User: A lone tryptophan sits at one edge of a largely helical, leucine-rich site on an acyl-CoA thioesterase from Oligoflexus.

Target: MNLVFRLILLVLKKLWRVDPRQPLETSEVEFICLPHDCDFHGHLTNSRYASFCDLARIGAMFDQGSLTKLLREGCTPVITAQEAVHYKEIAPLQKFQVKSTILGWDERFWIFRHDFYQKGQLKASVLAKGIFVRRKKLIPFAKVLEIAGHQLTSPPLPAYAVEWNRQSDVLYQNIKRSGDY

Starting minibinder, 69 residues: SKEEYEKQVFELAEEIEEVVKKNPRFSDAAYVVVYFVYQAVEEYDLDEDDLKEIKDALKELLKVLKKFN

This is the structural model for those sequences.
Amino acid sequence: MNLVFRLILLVLKKLWRVDPRQPLETSEVEFICLPHDCDFHGHLTNSRYASFCDLARIGAMFDQGSLTKLLREGCTPVITAQEAVHYKEIAPLQKFQVKSTILGWDERFWIFRHDFYQKGQLKASVLAKGIFVRRKKLIPFAKVLEIAGHQLTSPPLPAYAVEWNRQSDVLYQNIKRSGDY
Amino acid sequence: SKEEYEKQVFELAEEIEEVVKKNPRFSDAAYVVVYFVYQAVEEYDLDEDDLKEIKDALKELLKVLKKFN
């Protein structure tokens, strides 16, 4: 899928409709499931969920007024782990919404939750964990927020996110111990 | 050709930057689009179909930006 095409469409929508958001507020981005987003069963294919989450995070930063500041400072996010839970299928040729909320962060990692809705029904949820780099070096998320013009401390992570954060590291730690990484 | 589409993409990106100088209302939106277009072309081996799709989308953005100048 060509994400740049979808990004251009996202920006076009924001030229007409500004929806300013604070960093801890839930943001919302709306898409239409197109035929090329679907698998041969006629529903949004699993690989596309991560792509729409990427766009939703970009949309959230744009709504916060922080995206251009971060890009000019050379700050870019890097995903380190994601988990999607699929409840029901997203139908083609209809609108769906991605609601995105930052759940919290520590010195290194941020955690986002993305919820996919169609016709008011929750269809899938994604937890995404990542870091920020500035000129290819790790930068603490608190510093990223300062660059964006915000002075915030992390909210406490919900219990499920604390558990997920610990468990999402298991594969990496196994590979690191083996020396294959 | 792939090289012809790349040239057209860069030309459109430059034209978008010039148009928004006359109307700073859209400068942030244009910056974001141009940033990710340059990043995509530089960091990925985009094929001809990808470049044509980006080109067509940039043409639509430019058309909209010119309407509101």
């Amino acid at each position: 899928m060509n994400l740049v095409f979808r990004l251009i469409l996202l920006v076009l929508k924001k030229l007409w409709r500004v929806d300013p958001r604070q960093p801890l507020e839930t943001s919302e981005v709306e898409f239409i499931c197109l035929p090329h987003d679907c698998d041969f069963h006629g529903h949004l294919t699993n690989s596309r969920y991560a792509s729409f989450c990427d766009l939703a995070r970009i949309g959230a930063m744009f709504d916060q007024g922080s995206l251009t500041k971060l890009l000019r400072e050379g700050c870019t996010p890097v995903i380190t782990a994601q988990e999607a839970v699929h409840y029901k299928e997203i139908a083609p040729l209809q609108k769906f919404q991605v609601k995105s909320t930052i759940l919290g962060w520590d010195e290194r990692f941020w955690i986002f939750r993305h919820d996919f809705y169609q016709k008011g029904q929750l269809k899938a949820s994604v937890l995404a964990k990542g870091i920020f780099v500035r000129r290819k070096k790790l930068i603490p998320f608190a510093k990223v927020l300062e660059i964006a013009g915000h002075q915030l401390t992390s909210p406490p992570l919900p219990a499920y996110a604390v558990e997920w954060n610990r468990q999402s590291d298991v594969l990496y730690q196994n590979i690191k111990r083996s020396g294959d990484y | 050709s792939k090289e012809e589409y790349e040239k057209q993409v860069f030309e459109l990106a430059e034209e978008i930057e010039e148009v928004v100088k006359k109307n700073p209302r859209f400068s942030d939106a244009a910056y974001v689009v141009v940033y990710f277009v340059y990043q995509a072309v530089e960091e990925y081996d985009l094929d001809e179909d990808d470049l044509k799709e980006i080109k067509d989308a940039l043409k639509e953005l430019l058309k909209v930006l010119k309407k509101f100048n």

What evidence is there for judging swaps in this binder?

Model: Every structure and outcome comes from computed models of the complex, not from measurement. Each candidate is compared with the working design, the best so far.

User: Verdict on Phe36→Glu with Val64→Ser?

Model: Strongly detrimental, as predicted. Phe36, on binder helix 2, packs against target Leu7, Ile58 and Leu71, while Val64, on helix 3, meets target Leu12. No reliable pose remains, plausibly because burying polar groups against hydrocarbon is costly.

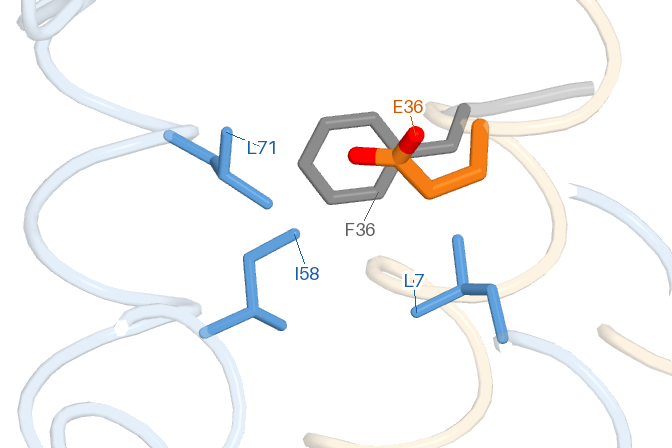
Phe36→Glu beside target Leu7, Ile58 and Leu71, with the old side chain gray, the new orange and the target blue. These views use one predicted model apiece and draw its polar contacts as dashes; the description keeps to bonds found in a majority of the models.

User: Do Val32→Glu, Glu53→Asp and Phe68→Met push affinity up or down?

Model: Sharply down, in the model, with no dependable placement. Val32 rests on target Phe62 and Leu67, Glu53 grazes target Asn2 and Phe5, and Phe68 meets target Trp16. Charge at oily position 32 is the likeliest problem, though it isn't isolated.

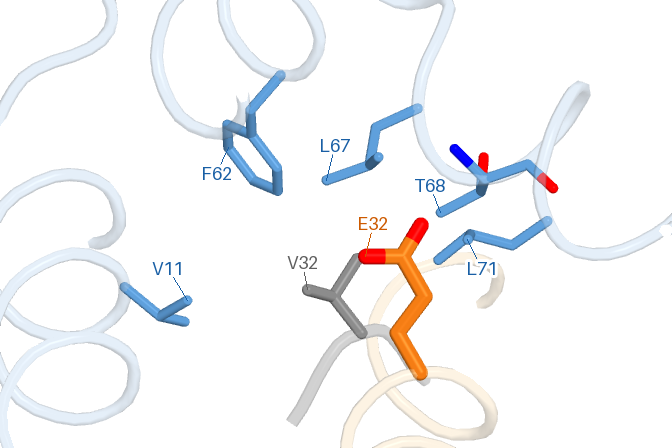
Val32→Glu overlaid on the earlier pose, near target Val11, Phe62, Leu67, Thr68 and Leu71.

User: Tyr31→Asn would impair recognition. True?

Model: True, predicted recognition suffers and the pose becomes uncertain. The ring on helix 2 lies across target Thr68, Leu71 and Arg72, a surface that small, polar asparagine probably cannot cover.

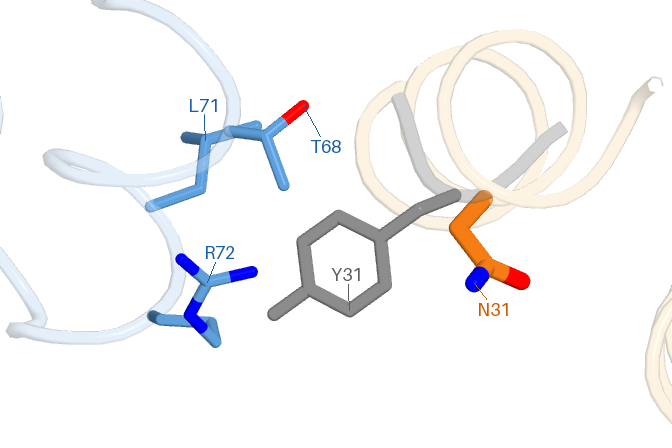
Tyr31→Asn beside target Thr68, Leu71 and Arg72.

User: Your verdict on Leu61→Met?

Model: Predicted to be beneficial, so it enters the working design. Both side chains reach target Leu12 from helix 3, and binder Ala57 loses target Phe5. Flexible methionine may fit more comfortably, but the contacts don't explain the gain.

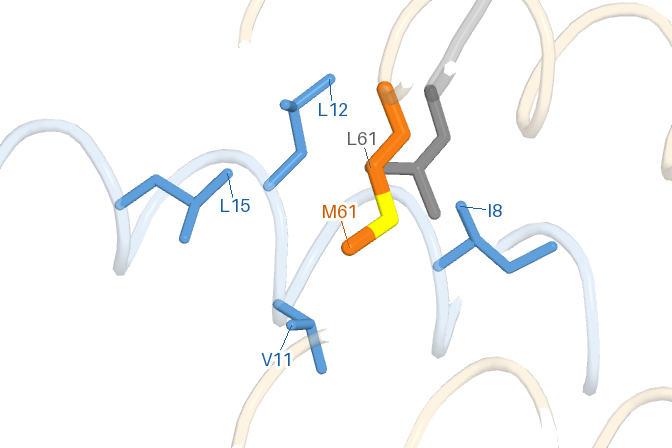
Leu61→Met among target Ile8, Val11, Leu12 and Leu15.

User: Which way does affinity move with Ala29→Val, Tyr35→Phe and Ile54→Phe?

Model: Far down, by prediction. The original residues touch target Phe62, Leu71 and Val4, respectively, and the candidate finds no convincing pose. All stay nonpolar, so crowding at 29 or 54 is possible, as is a need for Tyr35's hydroxyl.

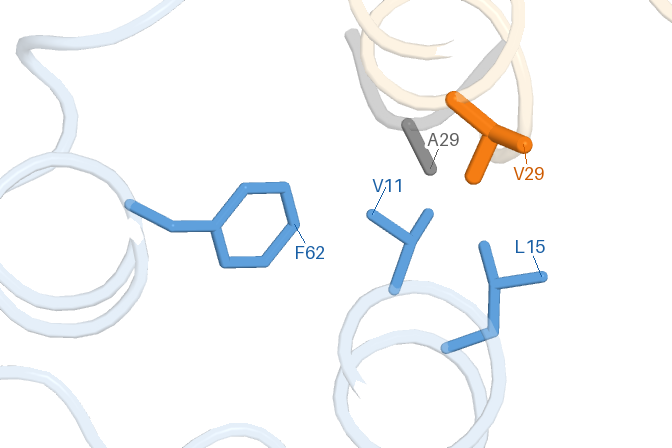
Ala29→Val near target Val11, Leu15 and Phe62.

User: Ile54→Arg with Glu60→Arg would harm recognition. Is that so?

Model: Yes, severely, in a model that cannot settle the binder. Ile54 covers target Val4, and Glu60 leans on target Leu12. Arginine may be too bulky and polar at 54, and two new positive charges could suit this lysine- and arginine-bearing target helix poorly.

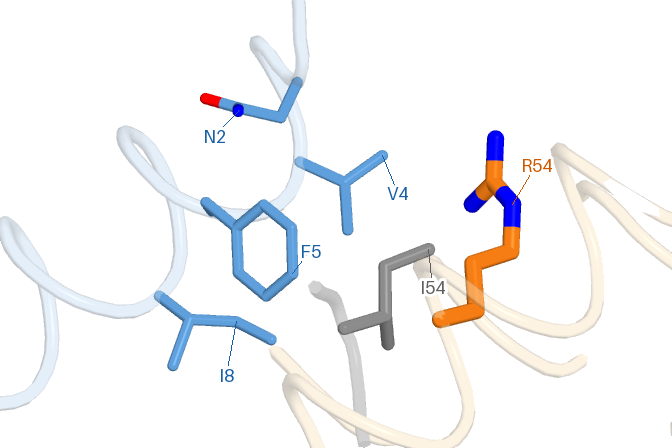
Ile54→Arg near target Asn2, Val4, Phe5 and Ile8.

User: Verdict on Ala57→Gln with Val64→Ile?

Model: Heavily detrimental in the prediction, leaving no trustworthy pose. Ala57 sits against target Ile8, and Val64 against target Leu12 and Trp16. Both swaps add bulk, perhaps prying the helices apart.

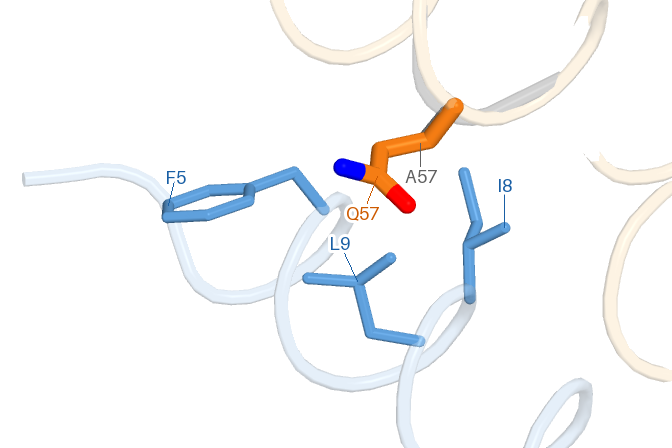
Ala57→Gln superimposed on the earlier pose, beside target Phe5, Ile8 and Leu9.

User: Does Tyr35→Lys raise or lower affinity?

Model: It lowers predicted affinity greatly, and the binder's placement is unresolved. Tyr35 packs against target Leu71, and a thin, charged chain is presumably a poor substitute for its broad ring.

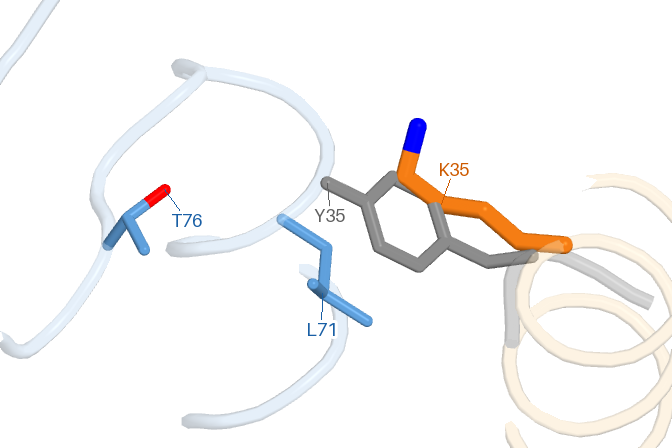
Tyr35→Lys near target Leu71 and Thr76.

User: Met61→Arg with Val64→Lys would impair recognition. True?

Model: True, with a large predicted loss and no credible pose. Both original residues cover target Leu12, and Val64 also reaches target Trp16. That greasy stretch probably cannot compensate for burying charges.

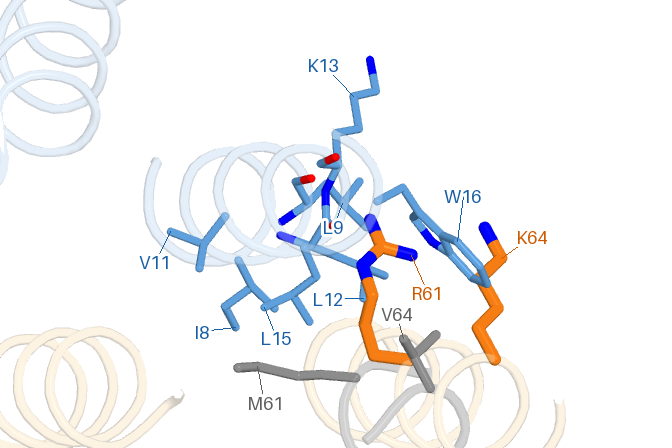
Met61→Arg and Val64→Lys laid onto the earlier pose, near target Ile8, Leu12, Leu15 and Trp16.

User: And the verdict on Phe68→Ser?

Model: Neutral by prediction, so Phe68 stays. Serine gives up the contact with target Trp16. Elsewhere, binder Ala57 regains target Phe5 and binder Ala29 loses target Phe62. The ring at this end of helix 3 seems dispensable.

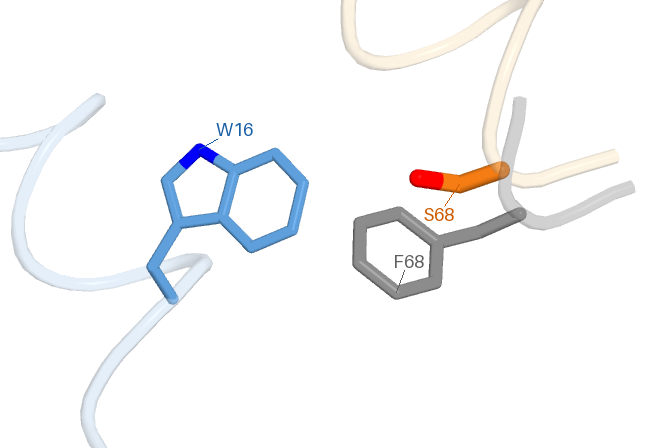
Phe68→Ser beside target Trp16.

User: Do Tyr31→Phe, Phe36→Tyr and Asp50→Glu send affinity up or down?

Model: Up, in the model, and all three join the working design. Phe31 adds target Leu71, which Tyr31 by now misses, to target Thr68 and Arg72. Tyr36 keeps target Leu7, Ile58 and Leu71. Glu50 drops Asp50's hydrogen bond to target Asn2, while binder Ala57 picks up target Phe5. Fuller nonpolar packing may outweigh the lost bond, but no single swap can be credited.

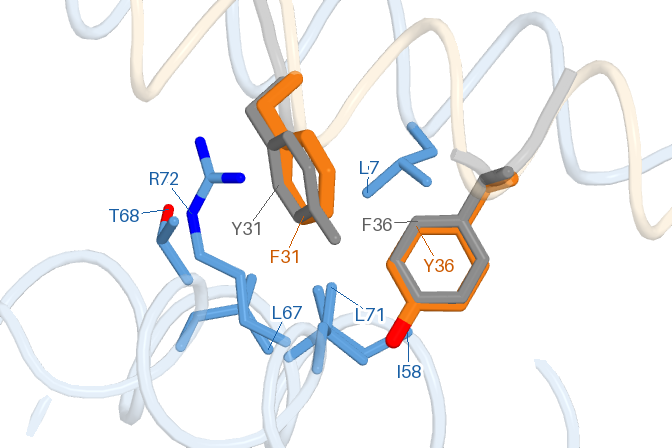
Phe36→Tyr and Tyr31→Phe among target Leu7, Ile58, Leu67, Thr68, Leu71 and Arg72.

User: Tyr35→Trp with Tyr36→Leu would weaken recognition. True?

Model: True, predicted recognition falls steeply, with no clear pose. Both tyrosines press on target Leu71, and Tyr36 also spans target Leu7 and Ile58. Tryptophan may be oversized or leucine too short, suggesting that shape matters alongside hydrophobicity.

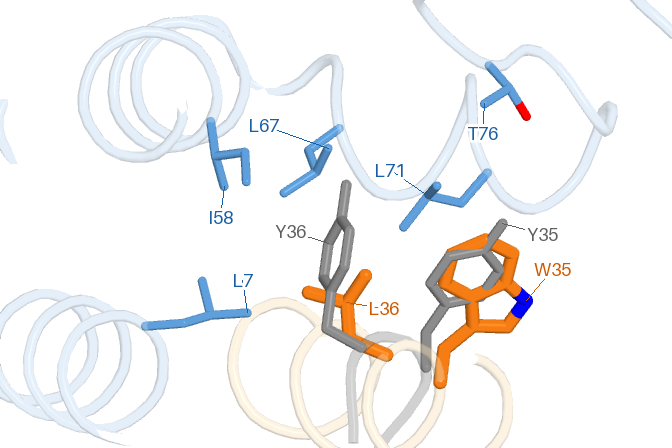
Tyr36→Leu and Tyr35→Trp near target Leu7, Ile58, Leu67, Leu71 and Thr76.

User: Verdict on Phe31→Tyr with Met61→Arg?

Model: Very detrimental, as modelled, and the binder shifts. Tyr31 loses target Leu71, and Arg61 keeps target Leu12 but loses target Ile8, which Met61 reaches in the working design. Binder Val33, Tyr36 and Ile54 lose target Ile8, Ile58 and Val4, respectively. New contacts, including a backbone hydrogen bond between binder Asp28 and target Thr68, don't compensate. Earlier working designs tolerate Tyr31, making arginine the stronger suspect.

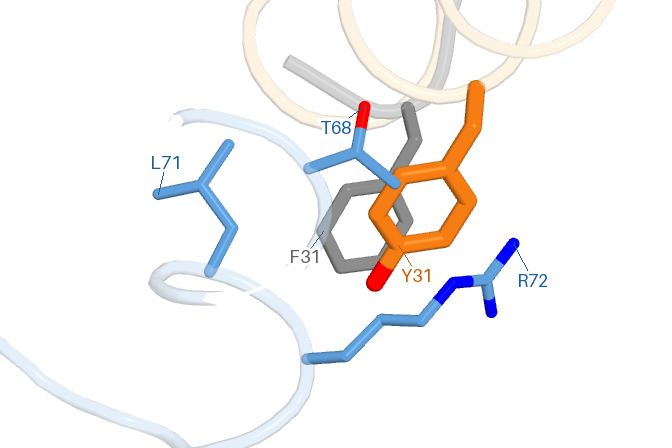
Phe31→Tyr beside target Thr68, Leu71 and Arg72.

User: Is affinity up or down with Arg25→Tyr, Val37→Thr and Ile54→Val?

Model: Neither, the prediction suggests, so none is kept. Loop position 25 has no lasting target contact either way. Val37 packs on target Ile8, whereas Thr37 only brushes target Val4 and Ile8. Val54 still covers target Val4. Binder Ala57 gains target Leu9 as binder Val64 loses target Trp16, perhaps an even trade.

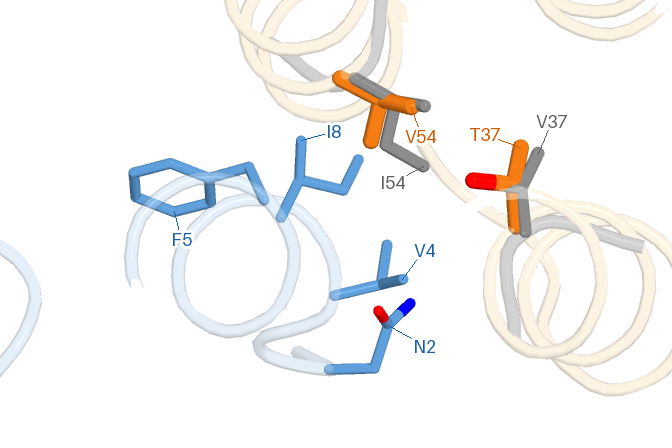
Ile54→Val and Val37→Thr near target Asn2, Val4, Phe5 and Ile8.

User: Ser27→Asp with Val37→Thr would impair recognition. True?

Model: Not true; predicted recognition improves, and both are kept. Neither residue at 27 steadily touches the target. Thr37 again trades packing on target Ile8 for a light touch there and at target Val4, and binder Ala57 gains target Leu9. Aspartate might stabilize the start of helix 2, but the contacts leave the cause unclear.

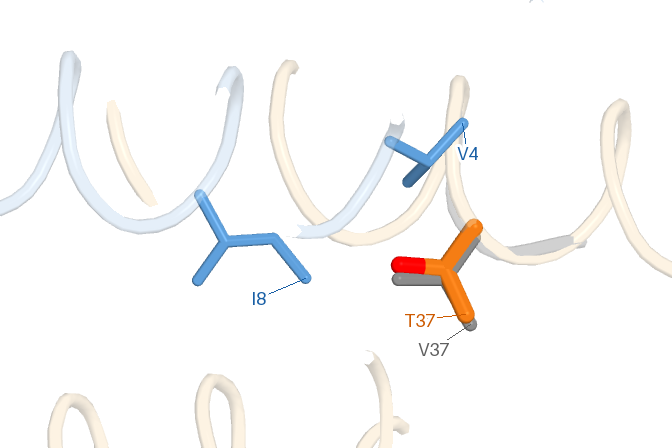
Val37→Thr beside target Val4 and Ile8.

User: Which design is best overall, and what does this target want?

Model: The one carrying Ser27→Asp, Tyr31→Phe, Phe36→Tyr, Val37→Thr, Asp50→Glu and Leu61→Met. It has a confidently modelled interface and is predicted to bind far better than the start.

Final design: SKEEYEKQVFELAEEIEEVVKKNPRFDDAAFVVVYYTYQAVEEYDLDEDELKEIKDALKEMLKVLKKFN

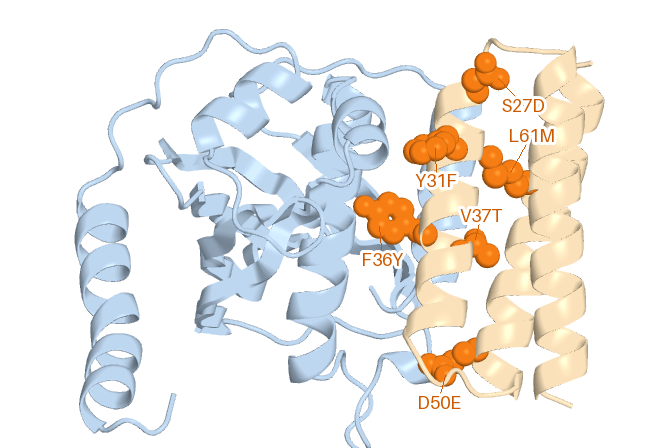
The final complex, with the target pale blue, the binder pale orange and side chains differing from the start as orange spheres.

The predictions favor a close-fitting, mostly nonpolar face. On binder helix 2, that means aromatic rings at 31, 35 and 36 around target Leu71, with tyrosine at 35, and valines at 32 and 33 against target Phe62, Leu67, Ile8 and Val11.

On binder helix 3, they favor isoleucine or valine at 54 against target Val4, alanine at 57 beside target Ile8, and methionine at 61 and valine at 64 over target Leu12. The ring at 68 appears optional.

They disfavor charge at 35 and a small polar residue at 31. Combined swaps also argue, less directly, against charge at 32, 36, 54, 61 and 64, and against extra bulk at 29, 54 and 57.